# Mutating a minibinder against a DUF1795 protein

The target was a DUF1795 domain-containing protein from Micrococcales. Its binding site combined a loop running from Asp28 to Thr33 with neighboring strands and one face of a helix.Target sequence: MPSIRYPSTEFPALTGFTVPIPETWQPDPTMGTQFAARPHTPPQGFTPNIIGTVRRAATGALHNQRTELDQRATQLPDYAERGRTETTVDGFPAYHIEYAYRHHGTITIAQMITLVEVSHPHAVDIIQLTATCAGDQTADYWDTFRLMHADLTVQPHG

Starting binder, 65 residues: MQEFLYDIFPNDEDRREFMAAFDRAARYEGRKGVEKVAEEFAKKHNLSEEDIEQIEDFIAVLFPI

Modelled complex:
């Protein structure tokens, strides 16, 4: 009797991914994420954080998500982009962007995003790593965000 | 990052109801879905502008796109 199975060759497990965090940070389980972390002793005001998500999508999803980011950037008040780069993570196509914008009223939000596309025969997994802090916190946290994003690794079999 | 929900929804049943709706919308509807959940619960529970802003900050972290 034939059967189907998840996970299997035809239906692979969602791609795993790993980010080292500083010893001064801790896991912070958060709905809507695969993982999240924040400083153990957060600063006043906005709490800096990093989150990771992965989703299964149709082929071409990285390009589509880059387009959506670009379109959203045109809608963000006082948007200021530090940079964007097409790159790779463990040999997989990746996109990296750093920006800030004015979020409701007086707060500035600064975000660093890395997207990774891991291909399977009929689908892709899109990994998104997002680090966020307030604009006035970038001097204290941005180097840490870059180190965390630079050390992102991918485990294609979960 | 979701500790603020204990202040906004001190009643455990109300908070669990919000979190379940938010999680379902996040999975199946994305940013637009979670914004709708936030709007519906803000009205249902007569949330203050400050409480609504905290939920919107949370959405901005989870759904930058």
């Amino acid at each position: 009797m034939p059967s189907i199975r998840y996970p299997s060759t035809e239906f692979p497990a969602l791609t795993g991914f790993t980010v080292p965090i500083p010893e001064t940070w801790q896991p912070d389980p958060t709905m809507g994420t695969q993982f999240a972390a924040r400083p153990h002793t957060p600063p006043q005001g906005f709490t800096p954080n990093i989150i990771g998500t992965v989703r299964r999508a149709a082929t071409g999803a990285l390009h589509n998500q880059r387009t959506e980011l670009d379109q959203r950037a045109t809608q963000l008040p006082d948007y200021a982009e530090r940079g964007r780069t097409e790159t790779t993570v463990d040999g997989f196509p990746a996109y990296h962007i750093e920006y800030a914008y004015r979020h409701h009223g007086t707060i500035t939000i600064a975000q660093m995003i890395t997207l990774v596309e891991v291909s399977h025969p009929h689908a892709v997994d899109i990994i998104q790593l997002t680090a966020t802090c307030a604009g006035d916190q970038t001097a204290d946290y941005w180097d840490t965000f870059r180190l965390m994003h630079a050390d992102l690794t991918v485990q294609p079999h979960g | 990052m979701q500790e603020f929900l204990y202040d906004i929804f001190p009643n455990d049943e109300d908070r669990r109801e919000f979190m379940a709706a938010f999680d379902r919308a996040a999975r199946y509807e994305g940013r637009k879905g979670v914004e709708k959940v936030a709007e519906e619960f803000a009205k249902k529970h007569n949330l203050s502008e400050e409480d609504i802003e905290q939920i919107e900050d949370f959405i901005a972290v989870l759904f930058p796109i």

The target's strands presented Asn49, Ile51, Gln111, Ile113 and Thr132, its helix presented Leu69 and Arg72, and His103 and His104 lay at the end of a strand. The helical binder met this surface mainly through its two termini and helices 2 and 4. All structures and binding effects described here were predicted by computation, and none was measured. Each variant was made from, and compared with, the working design, meaning the best one so far. Mutations always refer to the binder.

## 1. F22V

Phe22, in binder helix 2, lay against target Met31. Replacing it with valine was predicted to be deleterious. Val22 made no lasting target contact, and binder Phe58 lost its contacts with target Thr30 and Met31. The smaller side chain probably left this loop poorly supported in the starting design, which was retained.

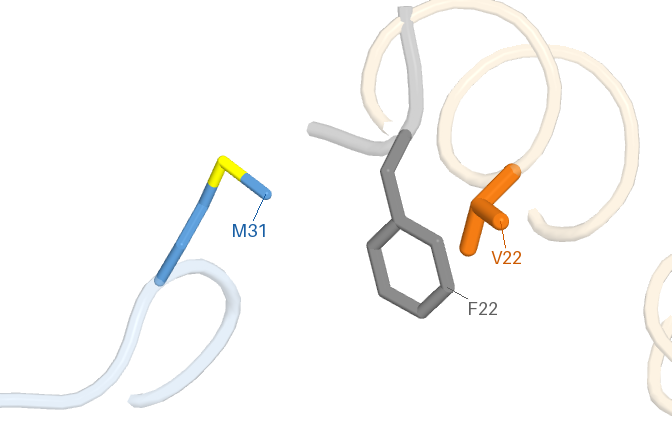
F22V beside target Met31, with the old side chain in gray, the new one in orange and target residues in blue. Here and below, any dashes link polar atoms that lie close in one sampled model; the discussion ignores those that don't recur across predictions.

## 2. V61I

Val61, in binder helix 4, touched target Asn49, Ile51 and Thr132. With isoleucine, the modelled interface improved, and V61I entered the working design. Ile61 contacted target Phe46 and Thr132, and its backbone took over from binder Ala60 a hydrogen bond to target Gln111. Binder Leu5 and Phe18 also reached target Met31. The extra carbon may have seated the helix better against the strands.

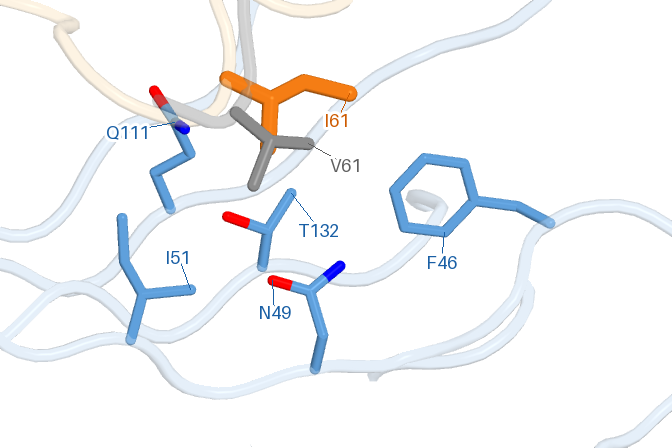
V61I with target Phe46, Asn49, Ile51, Gln111 and Thr132.

## 3. I65A

The binder's C-terminal Ile65 touched target Leu69 and Leu115, and its backbone hydrogen-bonded to Arg72. Truncation to alanine was predicted to be neutral and was not adopted. Ala65 kept only the Leu69 contact, suggesting that a large side chain added little here.

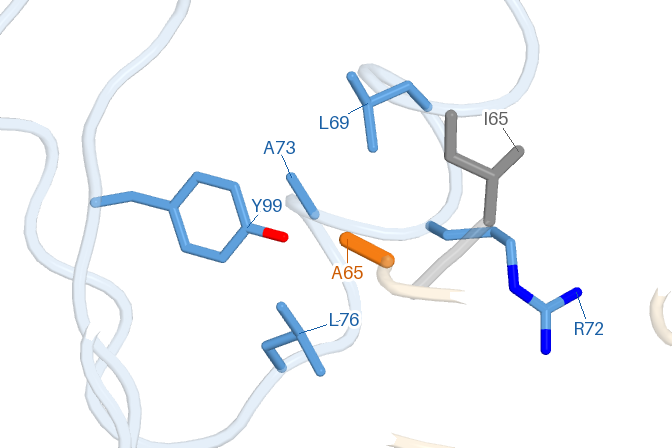
I65A near target Leu69 and Arg72, with the old binder superimposed on the new pose.

## 4. M19V, F58M, I61R and L62E

Binder Met19 touched target Met31, and Phe58 touched Thr30 and Met31. Binder Ile61 met target Phe46, Gln111 and Thr132, while Leu62 met Thr33 and Ile51. Predicted binding was greatly reduced, and the variant was discarded. No reliable bound arrangement emerged. Burying two charges at formerly hydrophobic positions could have been costly, although no mutation was isolated.

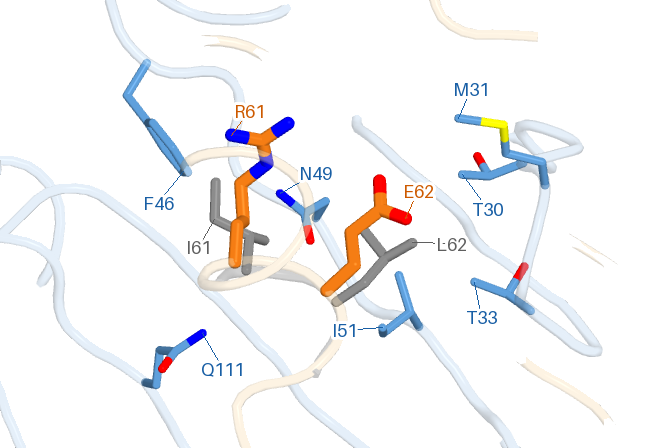
I61R and L62E overlaid on the earlier design's pose, near target Thr33, Phe46 and Ile51.

## 5. N11D, H45Y, F58Y and I61V

Binder Asn11 and His45 had no stable target partners, Phe58 rested on the target's Met31 loop, and Ile61 contacted Phe46, Gln111 and Thr132. The combination was computed to be strongly unfavorable and was dropped. Tyr58 hydrogen-bonded to the backbone of target Met31, but binder Gln2 lost its own bond there, and Leu5 and Phe18 lost contact with that methionine. Val61 touched target Ile51 and Thr132. Undoing V61I probably accounted for part of the loss.

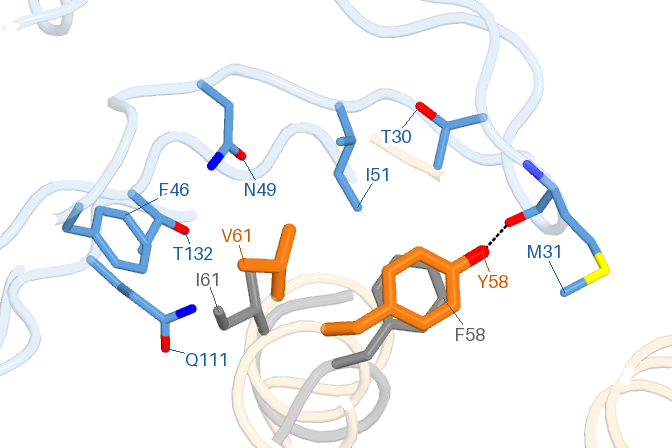
I61V and F58Y with target Thr30, Met31, Ile51 and Thr132.

## 6. F18L, F58L, A60S and I61V

Binder Phe18 and Phe58 both touched target Met31, Ala60 grazed Gln111, and Ile61 sat by Phe46 and Thr132. The modelled interface deteriorated sharply, so the working design stood. Neither new leucine held a target contact, and binder Phe22 also separated from target Met31 and Gly32. The backbone of Ser60 bonded to target Gln111, and Val61 resumed its starting contacts. Shrinking several hydrophobic side chains together may have loosened the hold on the loop.

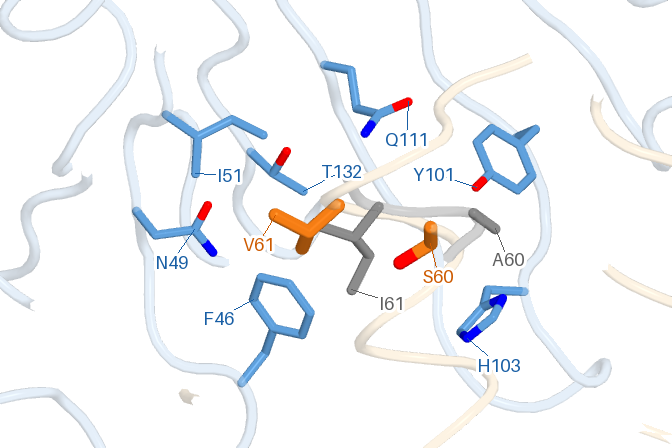
I61V and A60S with target Asn49, Ile51, Gln111 and Thr132.

## 7. I8L, D57S, I61S and I65L

Binder Ile8 had no regular target partner, whereas Asp57 hydrogen-bonded to target His103 and His104. Binder Ile61 met the target's strands and Phe46, and Ile65 met its helix. This variant was expected to be a much weaker binder and was set aside. The pose shifted: Ser57 touched target Phe46, Ser61 bonded to Thr132, and Leu65 reached Leu76 and Tyr99. Binder Met1 and Gln2 lost their hydrogen bonds to the target loop. The new contacts apparently could not replace the histidine bonds and the hydrophobic bulk at position 61.

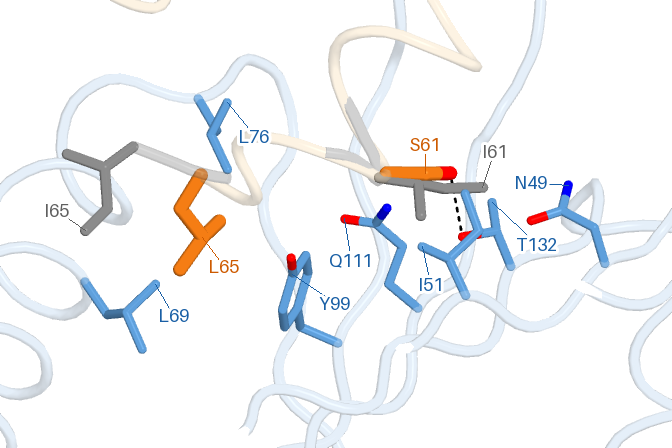
I65L and I61S near target Ile51, Leu76, Tyr99 and Thr132, with the old binder superimposed on the new pose.

## 8. R27Q

Arg27, in binder helix 2, only brushed target Arg55. Glutamine was predicted to be beneficial, and R27Q was carried forward. Gln27 was just as peripheral, so direct contacts did not explain the gain. Removing a positive charge near a target arginine may have eased repulsion.

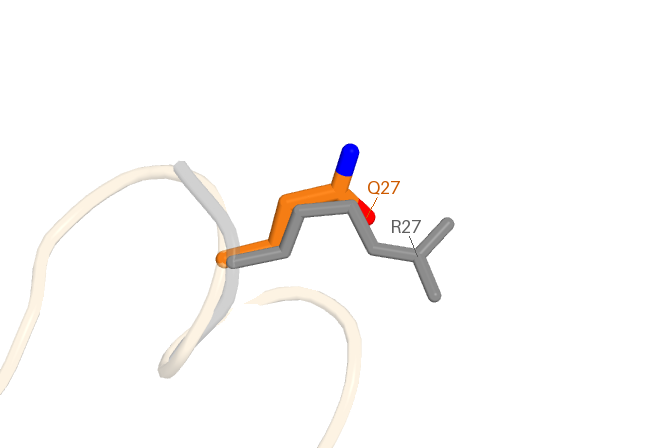
R27Q, with no target residue close enough to be drawn.

## 9. L5Q, E53R, D57K and L62Y

Binder Leu5 touched target Met31, Glu53 lay against His104, Asp57 bonded to both histidines, and Leu62 touched Thr33. The set was computed to be highly unfavorable and was rejected. No dependable model of the complex resulted. Reversing both charges beside the histidines was one plausible cause, but a polar residue at 5 or a bulky ring at 62 could also have interfered.

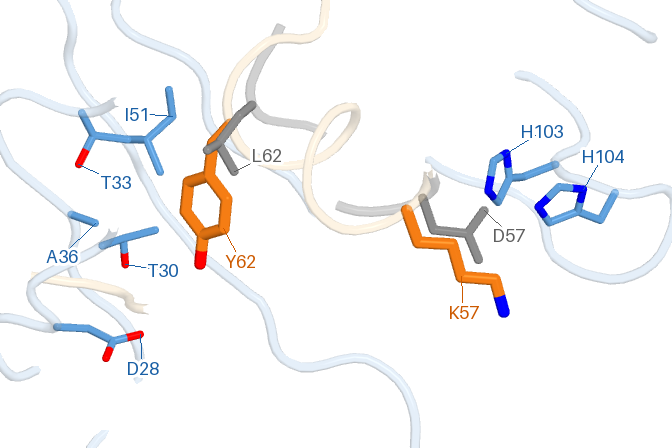
L62Y and D57K overlaid on the earlier design's pose, near target Thr33, Ile51, His103 and His104.

## 10. P64T

Pro64, in the binder's tail, rested on target Ile113 and made a backbone hydrogen bond to Arg72. With threonine, predicted binding was reduced, and proline stayed. Thr64 instead touched and hydrogen-bonded to target Gln111. Proline's rigid, nonpolar ring probably positioned the tail better over Ile113.

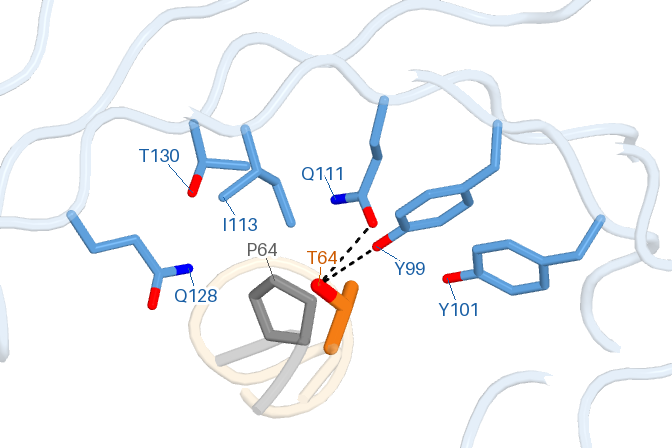
P64T with target Gln111 and Ile113.

## 11. F22V

In the working design, which now carried V61I and R27Q, binder Phe22 touched target Met31 and Gly32. Valine was predicted to be neutral and was not kept. Unlike in variant 1, Val22 still reached Met31, although binder Asp23 lost contact with it. The additional binder residues now surrounding that methionine may have made the phenyl ring less necessary.

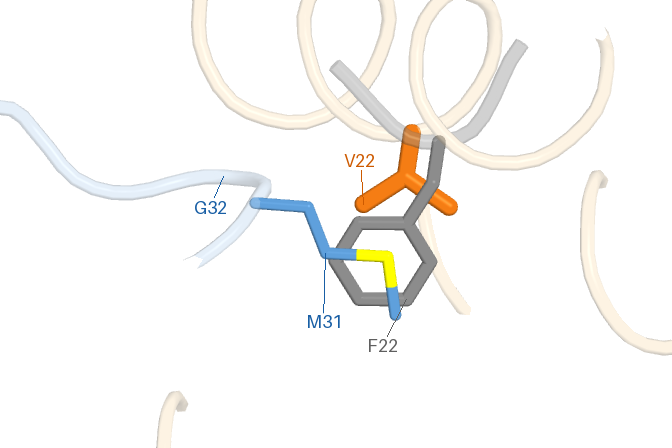
F22V with target Met31 and Gly32.

## 12. M1L and L62V

Binder Met1 touched target Asn49 and bonded through its backbone to Asp28, while Leu62 touched Thr33. The pair was computed to be favorable, and both joined the working design. Leu1 kept the methionine's contacts and added target Thr30 and Ile51, and Val62 shifted onto Ile51. These branched side chains may have covered the hydrophobic strand surface better, although their contributions could not be separated.

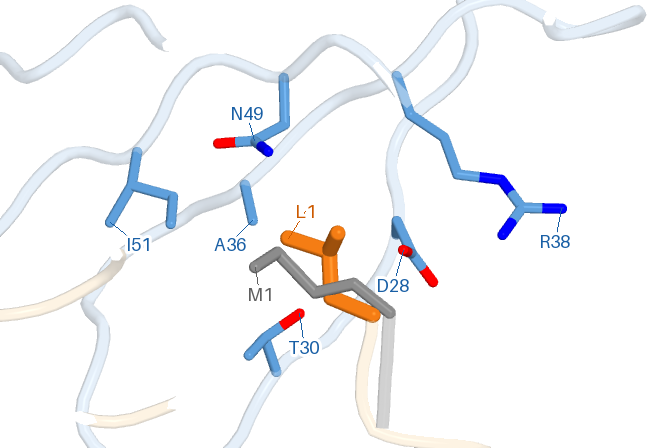
M1L with target Asp28, Thr30, Asn49 and Ile51.

## 13. E3K and I65R

Binder Glu3 sat near the like-charged target Asp28, and Ile65 touched target Gln65, Leu69 and Leu115. The modelled interface deteriorated, and neither mutation was retained. Lys3 found no stable partner, while Arg65 exchanged the isoleucine's contacts for one with target Arg72. Repulsion between the two arginines may have outweighed any relief near Asp28.

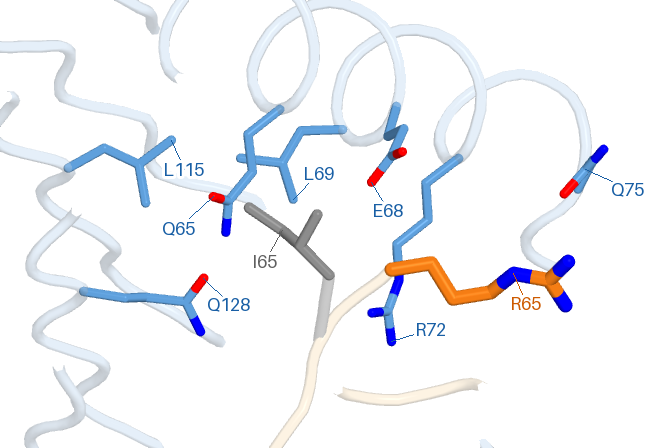
I65R with target Gln65, Leu69, Arg72 and Leu115.

## 14. R16Q and M19I

In binder helix 2, Arg16 made no consistent target contact and Met19 touched target Met31. Predicted binding was essentially unchanged, as was the working design. Gln16 remained unengaged and Ile19 preserved the Met31 contact, suggesting that either hydrophobic side chain could serve at position 19.

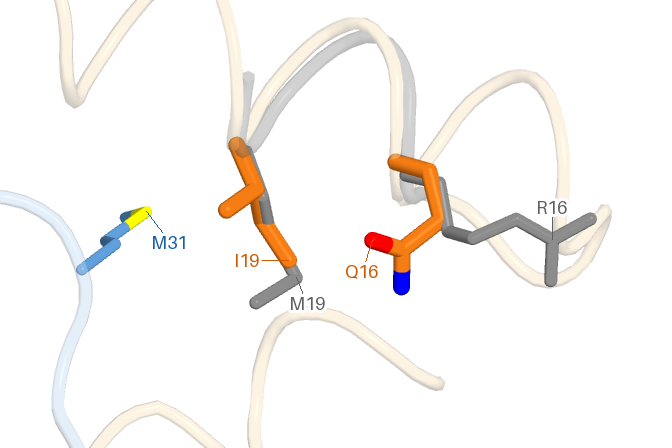
M19I and R16Q, with target Met31.

## 15. P64D

Binder Pro64 lay on target Ile113 and Thr130, with its backbone bonded to Arg72. Aspartate was predicted to be strongly deleterious and was not adopted. Asp64 formed a salt bridge with target Arg72 and still touched Ile113, but lost Thr130. The ion pair probably could not repay the cost of removing proline's rigidity and stripping water from a carboxylate beside a nonpolar surface.

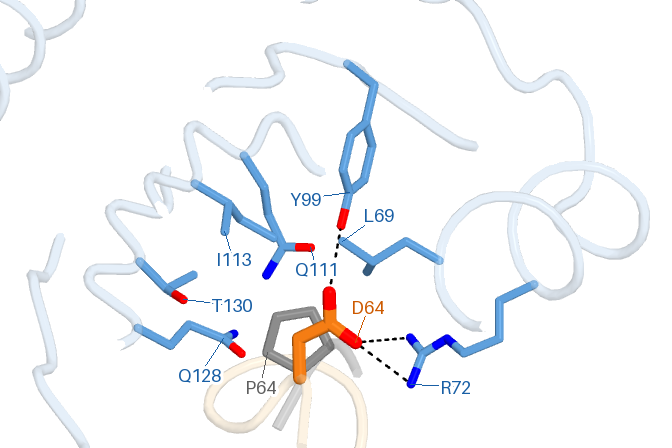
P64D with target Arg72, Ile113 and Thr130.

## 16. M19I, F58L, A60R and I65A

Binder Met19 and Phe58 touched the target's Met31 loop, Ala60 skimmed Tyr101 and Gln111, and Ile65 met Gln65, Leu69 and Leu115. This variant was expected to be a stronger binder and became the working design. Ile19 and Leu58 preserved the loop contacts, Arg60 stayed marginal, and Ala65 settled against target Arg72 and Ala73. New hydrogen bonds joined binder Leu1 to target Thr30 and binder Glu53 to target His104.

No single mutation could be credited. Leu58 had lost contact in variant 6, so its fit here may have depended on neighbors such as binder Phe18 and Ile61.

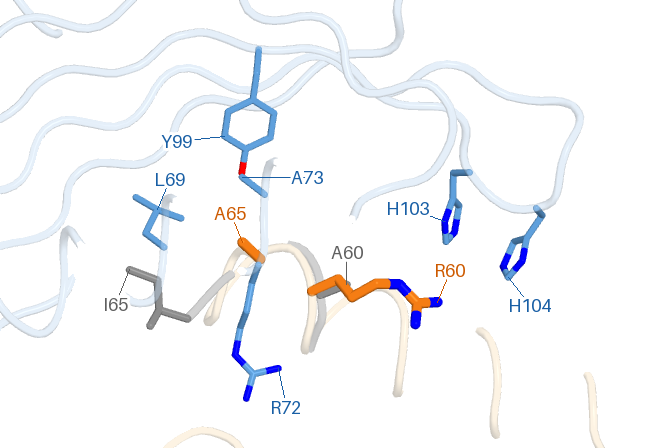
I65A and A60R near target Arg72, Ala73 and His103, with the old binder superimposed on the new pose.

## 17. L1S and I61N

Binder Leu1 touched target Thr30 and Asn49, with backbone bonds to Asp28 and Thr30, and Ile61 now rested on target Ile51. Predicted binding was severely reduced, and the variant was discarded. The binder could not be placed with confidence. Making both side chains polar probably removed important hydrophobic packing, although either could have dominated the loss.

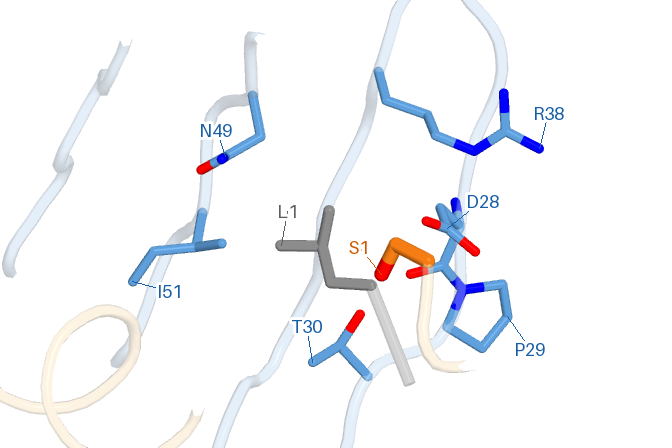
L1S overlaid on the earlier design's pose, near target Asp28, Thr30, Asn49 and Ile51.

## What the target favored

Variant 16 was the best design overall, carrying M1L, M19I, R27Q, F58L, A60R, V61I, L62V and I65A. Its interface was modelled with confidence, and its predicted binding was greatly improved over the start.

Final sequence: LQEFLYDIFPNDEDRREFIAAFDRAAQYEGRKGVEKVAEEFAKKHNLSEEDIEQIEDLIRIVFPA

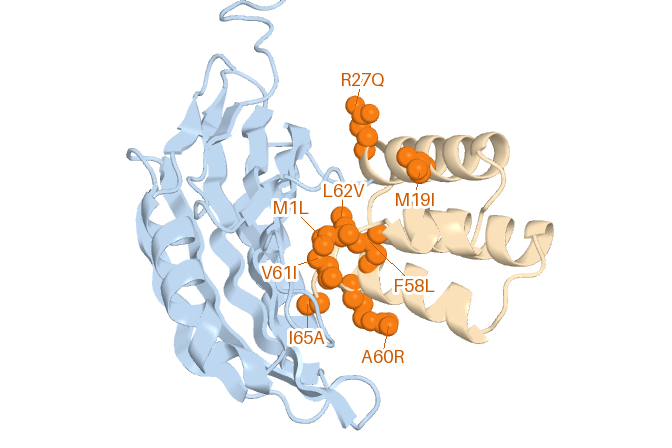
The final complex, with the target in pale blue, the binder in pale orange and side chains that differ from the start as orange spheres.

The predictions favored a hydrophobic enclosure for target Met31, built from binder positions 5, 18, 19, 22 and 58. Individual members could vary in some backgrounds, but shrinking several together accompanied a large loss. Beside the target's strands, the models preferred isoleucine at binder position 61, supported by leucine at 1 and valine at 62. Every variant with a polar or charged residue at 61 fared much worse, although each carried other mutations.

Proline was favored at binder position 64, over target Ile113, while alanine sufficed at 65. Binder Glu53 and Asp57 supplied hydrogen bonds to target His104 and His103, and glutamine was preferred to arginine at peripheral position 27. The predictions argued against reversing those acidic charges, placing an arginine at 65 beside target Arg72, or trading snug nonpolar packing for a lone hydrogen bond or salt bridge.